The target was an MmcQ/YjbR family DNA-binding protein.

Target sequence: MNLFEIGCFESFTLSLPGVSLVDQWGARVAKVSGKVFTLLRLVSPDLNSIVFKCPEESFVVLTGIEGVKQAPYFAKRQWVCVSKEAGLSDSELDAYLRRSYQLVAKGLTKQVRQELGIRLE

Starting nanobody sequence: QVQLVESGGALVQPGGSLRLSCAASGFTSRNYLLRWYRQAPGKEREWVATIFSDGGFTAYEDSVKGRFTISRDDARNTVYLQMNSLKPEDTAVYYCAKNSYDSALKKAYVSWGQGTQVTVSS

The two are predicted to dock like this:
Amino acid sequence: MNLFEIGCFESFTLSLPGVSLVDQWGARVAKVSGKVFTLLRLVSPDLNSIVFKCPEESFVVLTGIEGVKQAPYFAKRQWVCVSKEAGLSDSELDAYLRRSYQLVAKGLTKQVRQELGIRLE
Amino acid sequence: QVQLVESGGALVQPGGSLRLSCAASGFTSRNYLLRWYRQAPGKEREWVATIFSDGGFTAYEDSVKGRFTISRDDARNTVYLQMNSLKPEDTAVYYCAKNSYDSALKKAYVSWGQGTQVTVSS
């Protein structure tokens, strides 16, 4: 699944419990219970890039890949912006987006997760 | 720097199994992304599987899903690729590659092994 294609991005993110999509900041933004976990850039700068949350351990390795950088306007060392040209495979990106969802969903109360059908891994 | 050595490649019949190892030596980092690649004769090197150091997340190329399993043993600085239900199209030289960050140099780098030959033929 080509996650940089907007239809695929929407199908993937909406398959996760509790997810809603909105257009904000020139991007298609995916939120779990109102909290951003990923977005697809629809305008320059960084057109066709995907932003997601990652652990700091992953951040230092990921930002060493050409085409992956600190996401502008997001918390330092916690969010990366990945260009299509960075060469992450679709399966690798899928794994990172699912992890971003889990990291953000951990910040929700147990009651909210239960109401939305969210299970933490 | 990290030195990587692959092992475990062999000649095997279709339907058979092999376990490849990628052993790292030298200075190693807790934070890494390790990938297996393969290169068949006359073809470009292609990605096979990835393991992330920070949670055991794995990713697989579609044609190997359900047949190959990547795993790690951090105490031995070794990553494994368990390959089951092998097919002739799995014949290739298999390479491991490790994306690491050197905090002393403040520089990311990739290390490659020399490869191990897997041959699947009747």
């Amino acid at each position: 699944m080509n996650l940089f294609e907007i239809g695929c991005f929407e199908s993937f993110t909406l398959s996760l419990p509790g997810v809603s999509l909105v257009d904000q900041w020139g991007a298609r933004v995916a939120k779990v219970s109102g909290k951003v976990f990923t977005l697809l850039r629809l305008v320059s700068p960084d057109l066709n890039s995907i932003v997601f949350k990652c652990p700091e351990e992953s951040f230092v390795v990921l930002t060493g890949i050409e085409g992956v950088k600190q996401a502008p306007y997001f918390a330092k060392r916690q969010w990366v912006c990945v260009s299509k040209e960075a060469g992450l495979s679709d399966s690798e990106l899928d794994a990172y987006l699912r992890r971003s969802y889990q990291l953000v969903a951990k910040g929700l109360t147990k009651q909210v997760r239960q109401e939305l059908g969210i299970r933490l891994e | 720097q990290v030195q990587l050595v692959e092992s475990g490649g062999a000649l095997v019949q279709p339907g058979g199994s092999l376990r490849l190892s990628c052993a790292a030596s030298g200075f190693t980092s807790r934070n890494y992304l390790l990938r297996w690649y393969r290169q068949a004769p006359g073809k470009e090197r292609e990605w096979v599987a990835t393991i992330f150091s920070d949670g055991g997340f794995t990713a697989y190329e579609d044609s190997v899903k359900g047949r190959f399993t990547i795993s790690r043993d951090d105490a031995r600085n070794t990553v494994y690729l368990q390959m089951n239900s092998l097919k002739p199209e799995d014949t290739a030289v298999y390479y491991c590659a490790k994306n690491s960050y050197d905090s002393a140099l403040k520089k990311a780098y990739v290390s490659w092994g020399q490869g191990t030959q897997v041959t699947v033929s009747s």

Every structure and binding outcome here came from prediction, and none was measured.

## Trial 1: Position 34

The first swap was L to V at position 34, in the binder's CDR1 loop, where L34 had no steady contact with the target. Binding was predicted to improve, and the variant became the current lead.

V34 made no steady contact either. Elsewhere, binder L33 and D54 gained contacts with target V61 and P55, while binder A108 lost target G64, so the benefit may have been indirect.

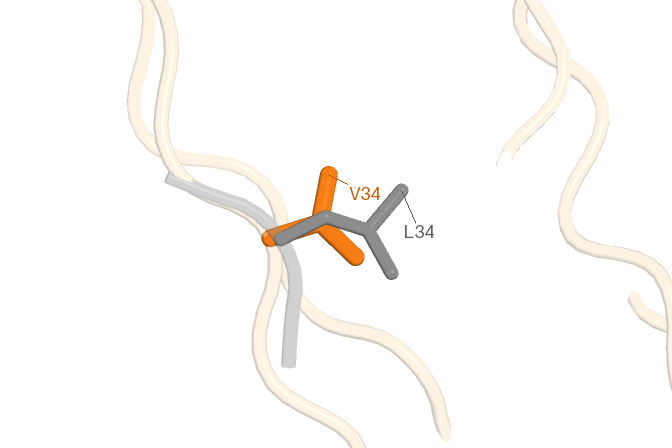
L to V at position 34, with the old side chain gray and the new one orange; target residues, otherwise blue, are too distant to appear. Throughout, dashed lines are the polar contacts of just the one model drawn; a bond that most other predictions lack is treated as absent in the text.

## Trial 2: Positions 31 and 33

Two CDR1 swaps came together: N to V at position 31 and L to W at position 33. N31 had rested against target E57 and V60, and L33 against target V61. Expected binding was far weaker than the current lead's.

The variant could not be placed reliably on the target, leaving no contacts to explain the drop.

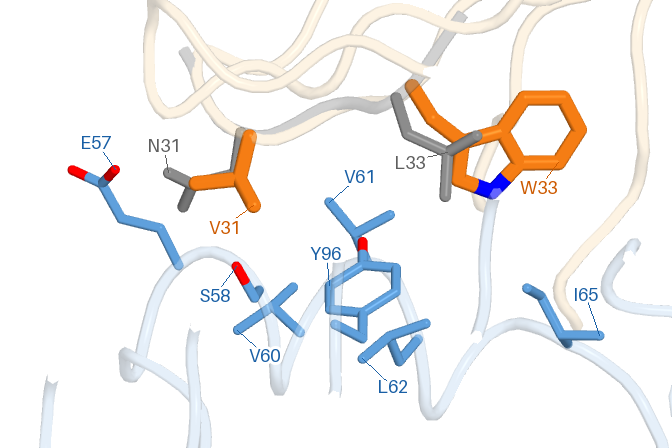
N to V at position 31 and L to W at position 33, with target residues including E57, V60 and V61.

## Trial 3: Positions 34 and 99

This trial paired V to M at position 34 with N to L at position 99, in CDR3. V34 had no steady partner, and N99 only grazed target V61 and I65. Estimated affinity fell far below that of the current lead.

No trustworthy binding arrangement emerged, and either swap could have been responsible.

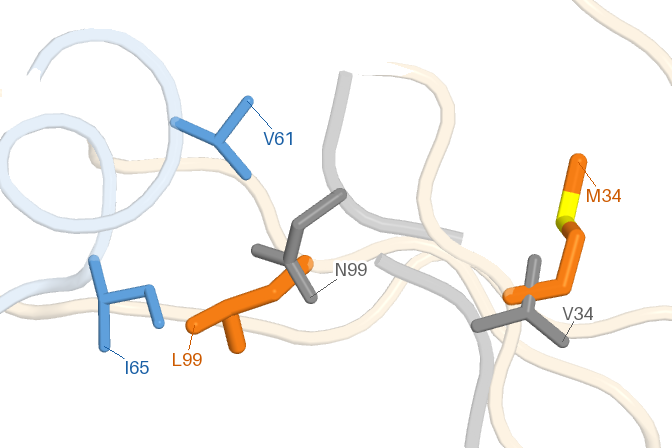
N to L at position 99 and V to M at position 34, laid onto the earlier design's pose beside target V61 and I65.

## Trial 4: Position 58

In CDR2, T to I at position 58 replaced a residue that just brushed target A95. The computed verdict was neutral for binding, so the current lead stayed.

I58 found no steady partner. Binder F52 gained contact with target V61, while losses included the hydrogen bond from binder T50 to target E92. These shifts may have cancelled out.

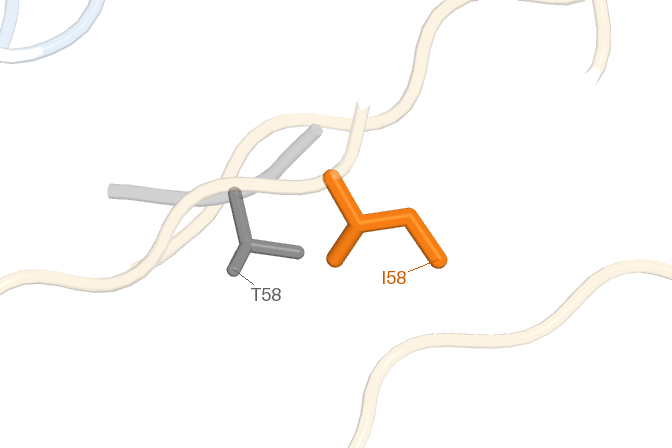
T to I at position 58, with no target residue near enough to draw.

## Trial 5: Positions 28 and 52

Next came T to I at position 28, in CDR1, and F to E at position 52, in CDR2. T28 had no steady target contact, while F52 leaned on target Y96. With both swaps, the complex was predicted to be more stable, and this became the current lead.

I28 remained uninvolved, but E52 kept the Y96 contact, hydrogen-bonded to target S58 and Y96, and formed a salt bridge with target R99. A carboxylate can accept bonds from two hydroxyls and pair with a positive charge, which a phenyl ring cannot. That was a plausible source of the gain, though this trial did not separate the swaps.

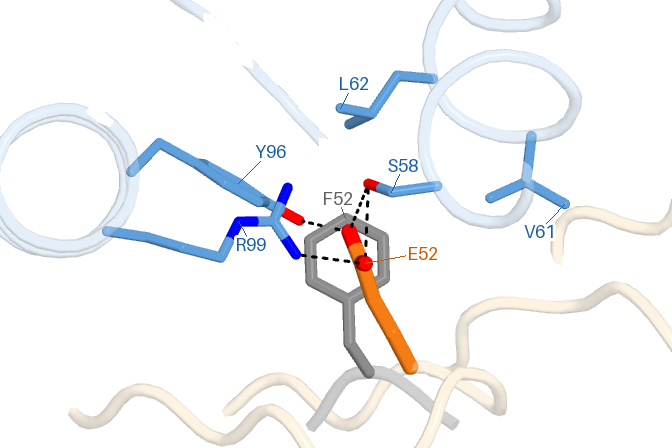
F to E at position 52, with target S58, V61, L62, Y96 and R99.

## Trial 6: Position 108

The swap A to V at position 108 enlarged a CDR3 residue that scarcely reached target G64. Modelled binding was judged better than the current lead's, and the swap was kept.

V108 settled against G64, and binder N31 and R35 gained hydrogen bonds to the target backbone at E57 and G87. Glycine has no side chain, so the larger valine probably covered surface that alanine left open.

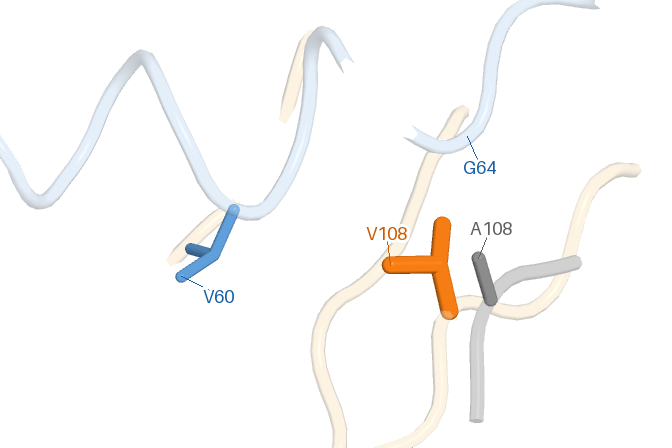
A to V at position 108, with target V60 and G64.

## Trial 7: Positions 54 and 99

This trial combined D to R at position 54, in CDR2, with N to Y at position 99. Binder D54 sat against target E57, another negative residue, and binder N99 by now hydrogen-bonded to the backbone of target V61. The prediction was improved binding, and both swaps entered the current lead.

R54 still touched E57, without the like-charge pairing, and Y99 lay against target G64 and I65. Binder W47 and T50 also gained hydrogen bonds to target E92, while binder R35 lost its bond to target G87. Reduced repulsion and broader nonpolar contact could both have helped, but neither swap was tested alone.

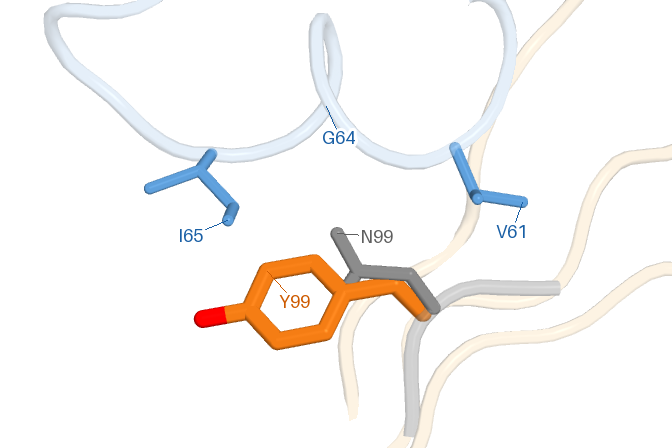
N to Y at position 99, with target V61, G64 and I65.

## Trial 8: Positions 31 and 52

The swaps were N to H at position 31 and E to N at position 52. N31 had hydrogen-bonded to the backbone of target E57, and E52 had engaged target S58, Y96 and R99. The variant was expected to bind far more weakly than the current lead.

H31 only skimmed target V60 and V61, and N52 kept just the S58 hydrogen bond. The lost salt bridge and hydrogen bonds were likely causes, with each swap's share unknown.

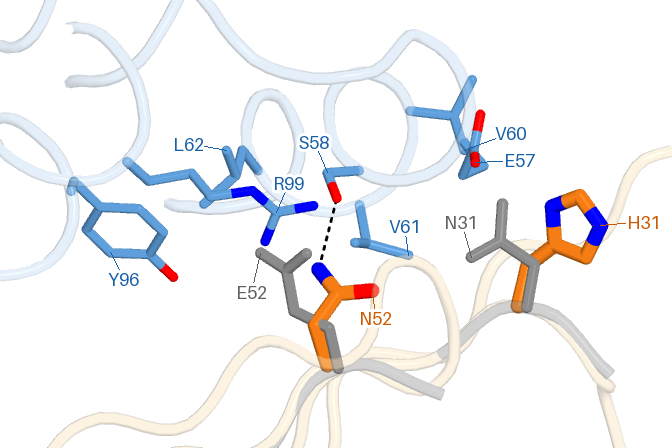
E to N at position 52 and N to H at position 31, with target residues including E57, S58, Y96 and R99.

## Trial 9: Positions 32 and 35

In CDR1, Y to L at position 32 accompanied R to I at position 35. Y32 lightly touched target V61, while R35 contacted target I65 and formed a salt bridge with target E92. Affinity was estimated to be far lower than the current lead's.

The modelled complex was too uncertain to give contacts. Isoleucine cannot form a salt bridge, which may have mattered, but so might the loss of the tyrosine.

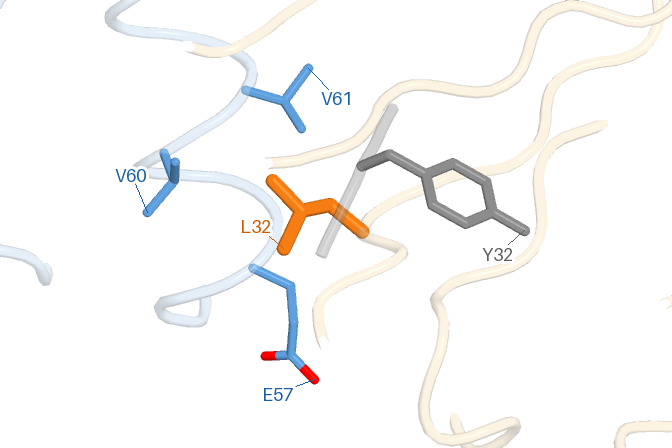
Y to L at position 32, with target E57, V60 and V61.

## Trial 10: Position 52

A single swap, E to F at position 52, put the starting residue in place of the glutamate bonded to target S58, Y96 and R99. The computed verdict was strongly destabilizing.

F52 pressed against target S58, V61, L62 and Y96, but made no hydrogen bonds or salt bridge. Touching more residues apparently could not replace those polar links, which supported a role for E52 in trial 5.

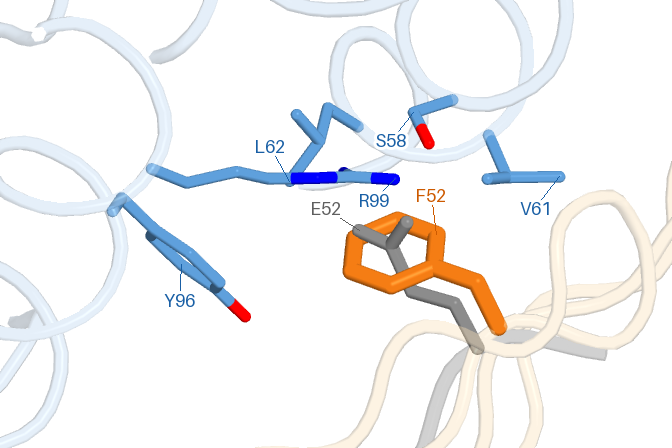
E to F at position 52, with target S58, V61, L62, Y96 and R99.

## Trial 11: Position 33

The swap L to M at position 33 changed a side chain nestled against target V61 and I65. The complex was predicted to be about as stable as before, and the current lead kept L33.

M33 held both contacts and added target L62. This hydrophobic patch seemed to accept a flexible side chain of similar size without rewarding the extra reach.

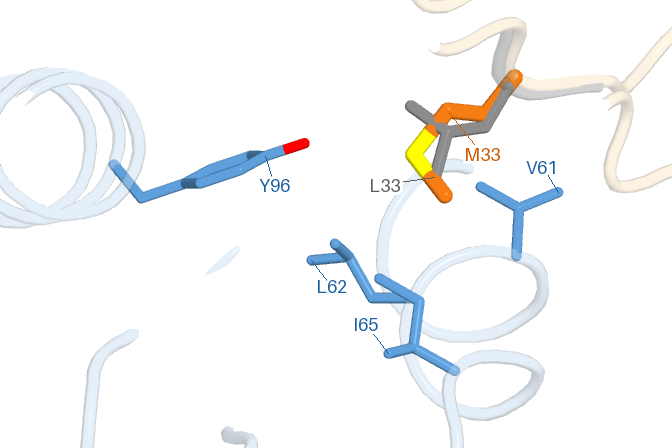
L to M at position 33, with target V61, L62, I65 and Y96.

## Trial 12: Positions 35 and 57

Here R to H at position 35 came with F to W at position 57, in CDR2. R35 had paired with target E92 and touched target I65, while binder F57 lay across target A95, Y96 and R99. Against the current lead, modelled binding was judged far worse.

W57 kept the same partners, but H35 only grazed target E92 and Y96. Histidine is shorter than arginine and mostly uncharged, making the missing salt bridge the likelier cause, despite a new hydrogen bond from binder Y37 to E92. A cost from W57 could not be excluded.

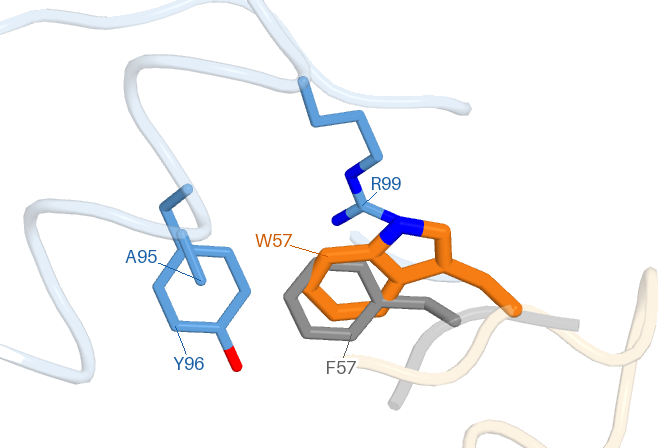
F to W at position 57, with target A95, Y96 and R99.

## Trial 13: Positions 52 and 54

CDR2 received E to Y at position 52 and R to Y at position 54. E52 had bonded to target S58, Y96 and R99, and R54 had rested on target E57. Binding was predicted to be severely compromised.

Y54 kept the E57 contact. Y52 touched target S58, V61, L62 and Y96 and hydrogen-bonded to Y96, but lacked the S58 bond and the salt bridge. The missing charge probably mattered, although Y54 may have contributed.

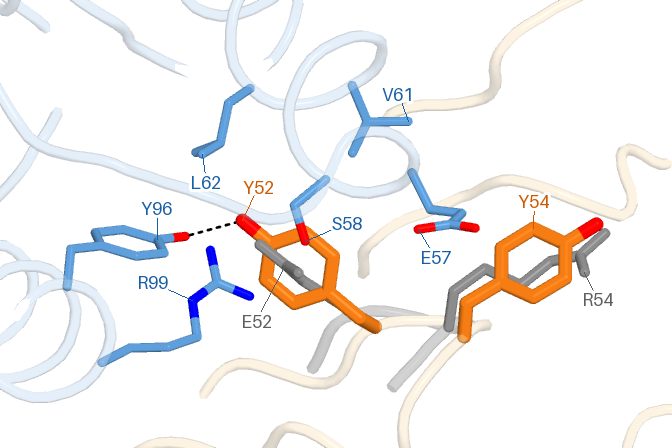
E to Y at position 52 and R to Y at position 54, with target residues including E57, S58, Y96 and R99.

## Trial 14: Position 33

This time L to W at position 33 was made alone, replacing the leucine against target V61 and I65. Expected binding was far weaker than the current lead's.

W33 additionally reached target L62 and Y96, but binder N31 and W47 lost their hydrogen bonds to target E57 and E92, and binder R35 left target I65. Since methionine was tolerated, the bulky, rigid ring probably pushed neighbouring contacts out of place.

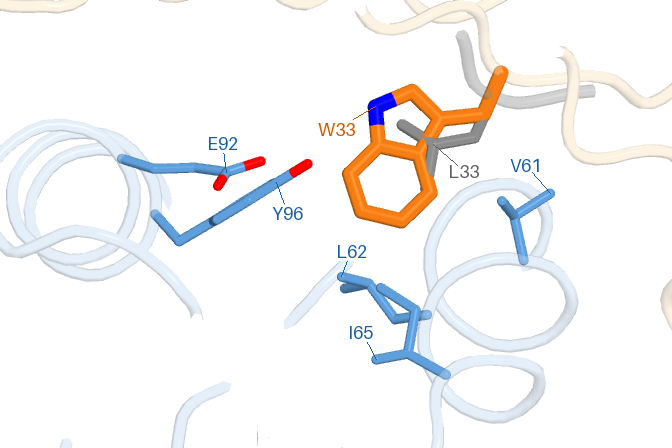
L to W at position 33, with target V61, L62, I65, E92 and Y96.

## Trial 15: Position 52

The swap E to S at position 52 put a small polar residue where glutamate had linked target S58, Y96 and R99. Estimated affinity was far below the current lead's.

S52 made no steady contact, and binder L33 and R35 both lost target I65. Serine was presumably too short to reach glutamate's partners, and it carried no charge.

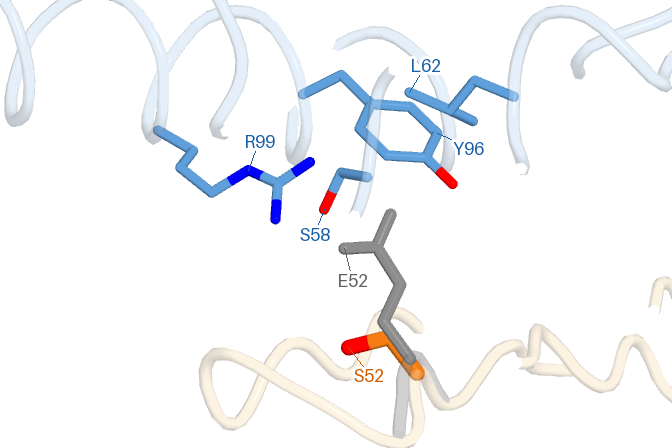
E to S at position 52, with target S58, L62, Y96 and R99.

## Trial 16: Positions 32 and 99

The swaps were Y to R at position 32 and Y to R at position 99. Binder Y32 had brushed target V61, and binder Y99 had covered target G64 and I65. The pair was computed to be strongly destabilizing.

The binder shifted on the target. Its R32 took over G64 and I65, its new R99 hydrogen-bonded to the backbone of target A86, and its N31 and L33 lost target E57 and V61. Charged side chains may have suited this nonpolar patch poorly, though neither swap was isolated.

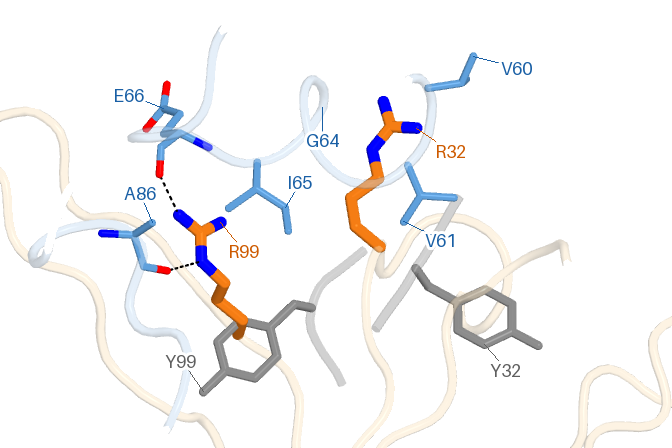
Y to R at positions 99 and 32, with the old binder laid onto the new pose and target residues including V61, G64, I65 and A86.

## Trial 17: Positions 32 and 52

This trial joined Y to I at position 32 with E to Y at position 52. Y32 had faint contact with target V61, and E52 held target S58, Y96 and R99. The resulting complex was predicted to be far less stable.

No dependable placement was found, so contacts offered no explanation. The result fitted other replacements of E52, but left the effect of I32 unknown.

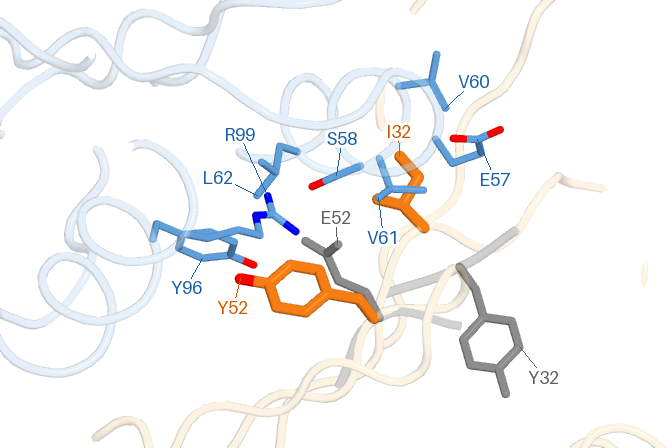
E to Y at position 52 and Y to I at position 32, laid onto the earlier design's pose, with target residues including S58, V61, Y96 and R99.

## Trial 18: Position 52

The swap E to I at position 52 set a branched hydrophobic residue in place of the partner of target S58, Y96 and R99. Modelled binding was judged worse, and the current lead stayed.

I52 merely rested on S58, so the lost polar links were again the likely cause. The contacts did not explain why isoleucine cost less than phenylalanine or serine.

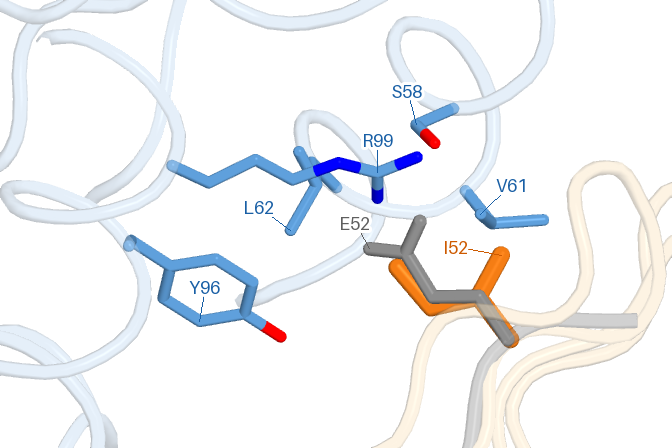
E to I at position 52, with target S58, V61, L62, Y96 and R99.

## What this target wants

The best design was the one from trial 7, predicted to bind far better than the start. Its new residues were I28, V34, E52, R54, Y99 and V108.

Final sequence: QVQLVESGGALVQPGGSLRLSCAASGFISRNYLVRWYRQAPGKEREWVATIESRGGFTAYEDSVKGRFTISRDDARNTVYLQMNSLKPEDTAVYYCAKYSYDSALKKVYVSWGQGTQVTVSS

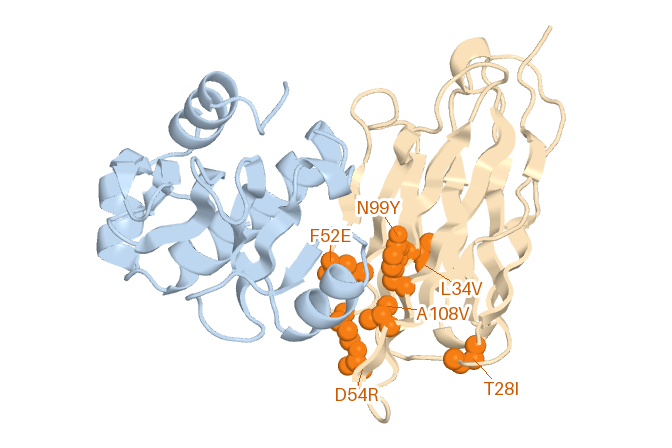
The final complex, with the target pale blue, the binder pale orange and side chains that differ from the start as orange spheres.

The predictions most clearly favored glutamate at binder position 52, linking target S58, Y96 and R99. They also appeared to favor a long, positive side chain at 35 to pair with target E92, supported by hydrogen bonds from binder W47 and T50, although R35 was never changed alone.

Along target V60, V61, G64 and I65, the favored design used well-fitted nonpolar contacts: leucine at 33 (methionine did about as well), valine at 108 and tyrosine rings at 99 and 101. Binder F57 covered target A95, Y96 and R99, while binder N31 bonded to the backbone of target E57. Valine was preferred to leucine at 34 despite making no steady contact.

The predictions argued against removing the charge at 52 or putting tryptophan at 33. More tentatively, because the evidence came from paired swaps, they disfavored an acid at 54 beside target E57 and the replacement of binder N31, Y32, R35 or Y99. Matching charge and size counted for more than touching extra residues.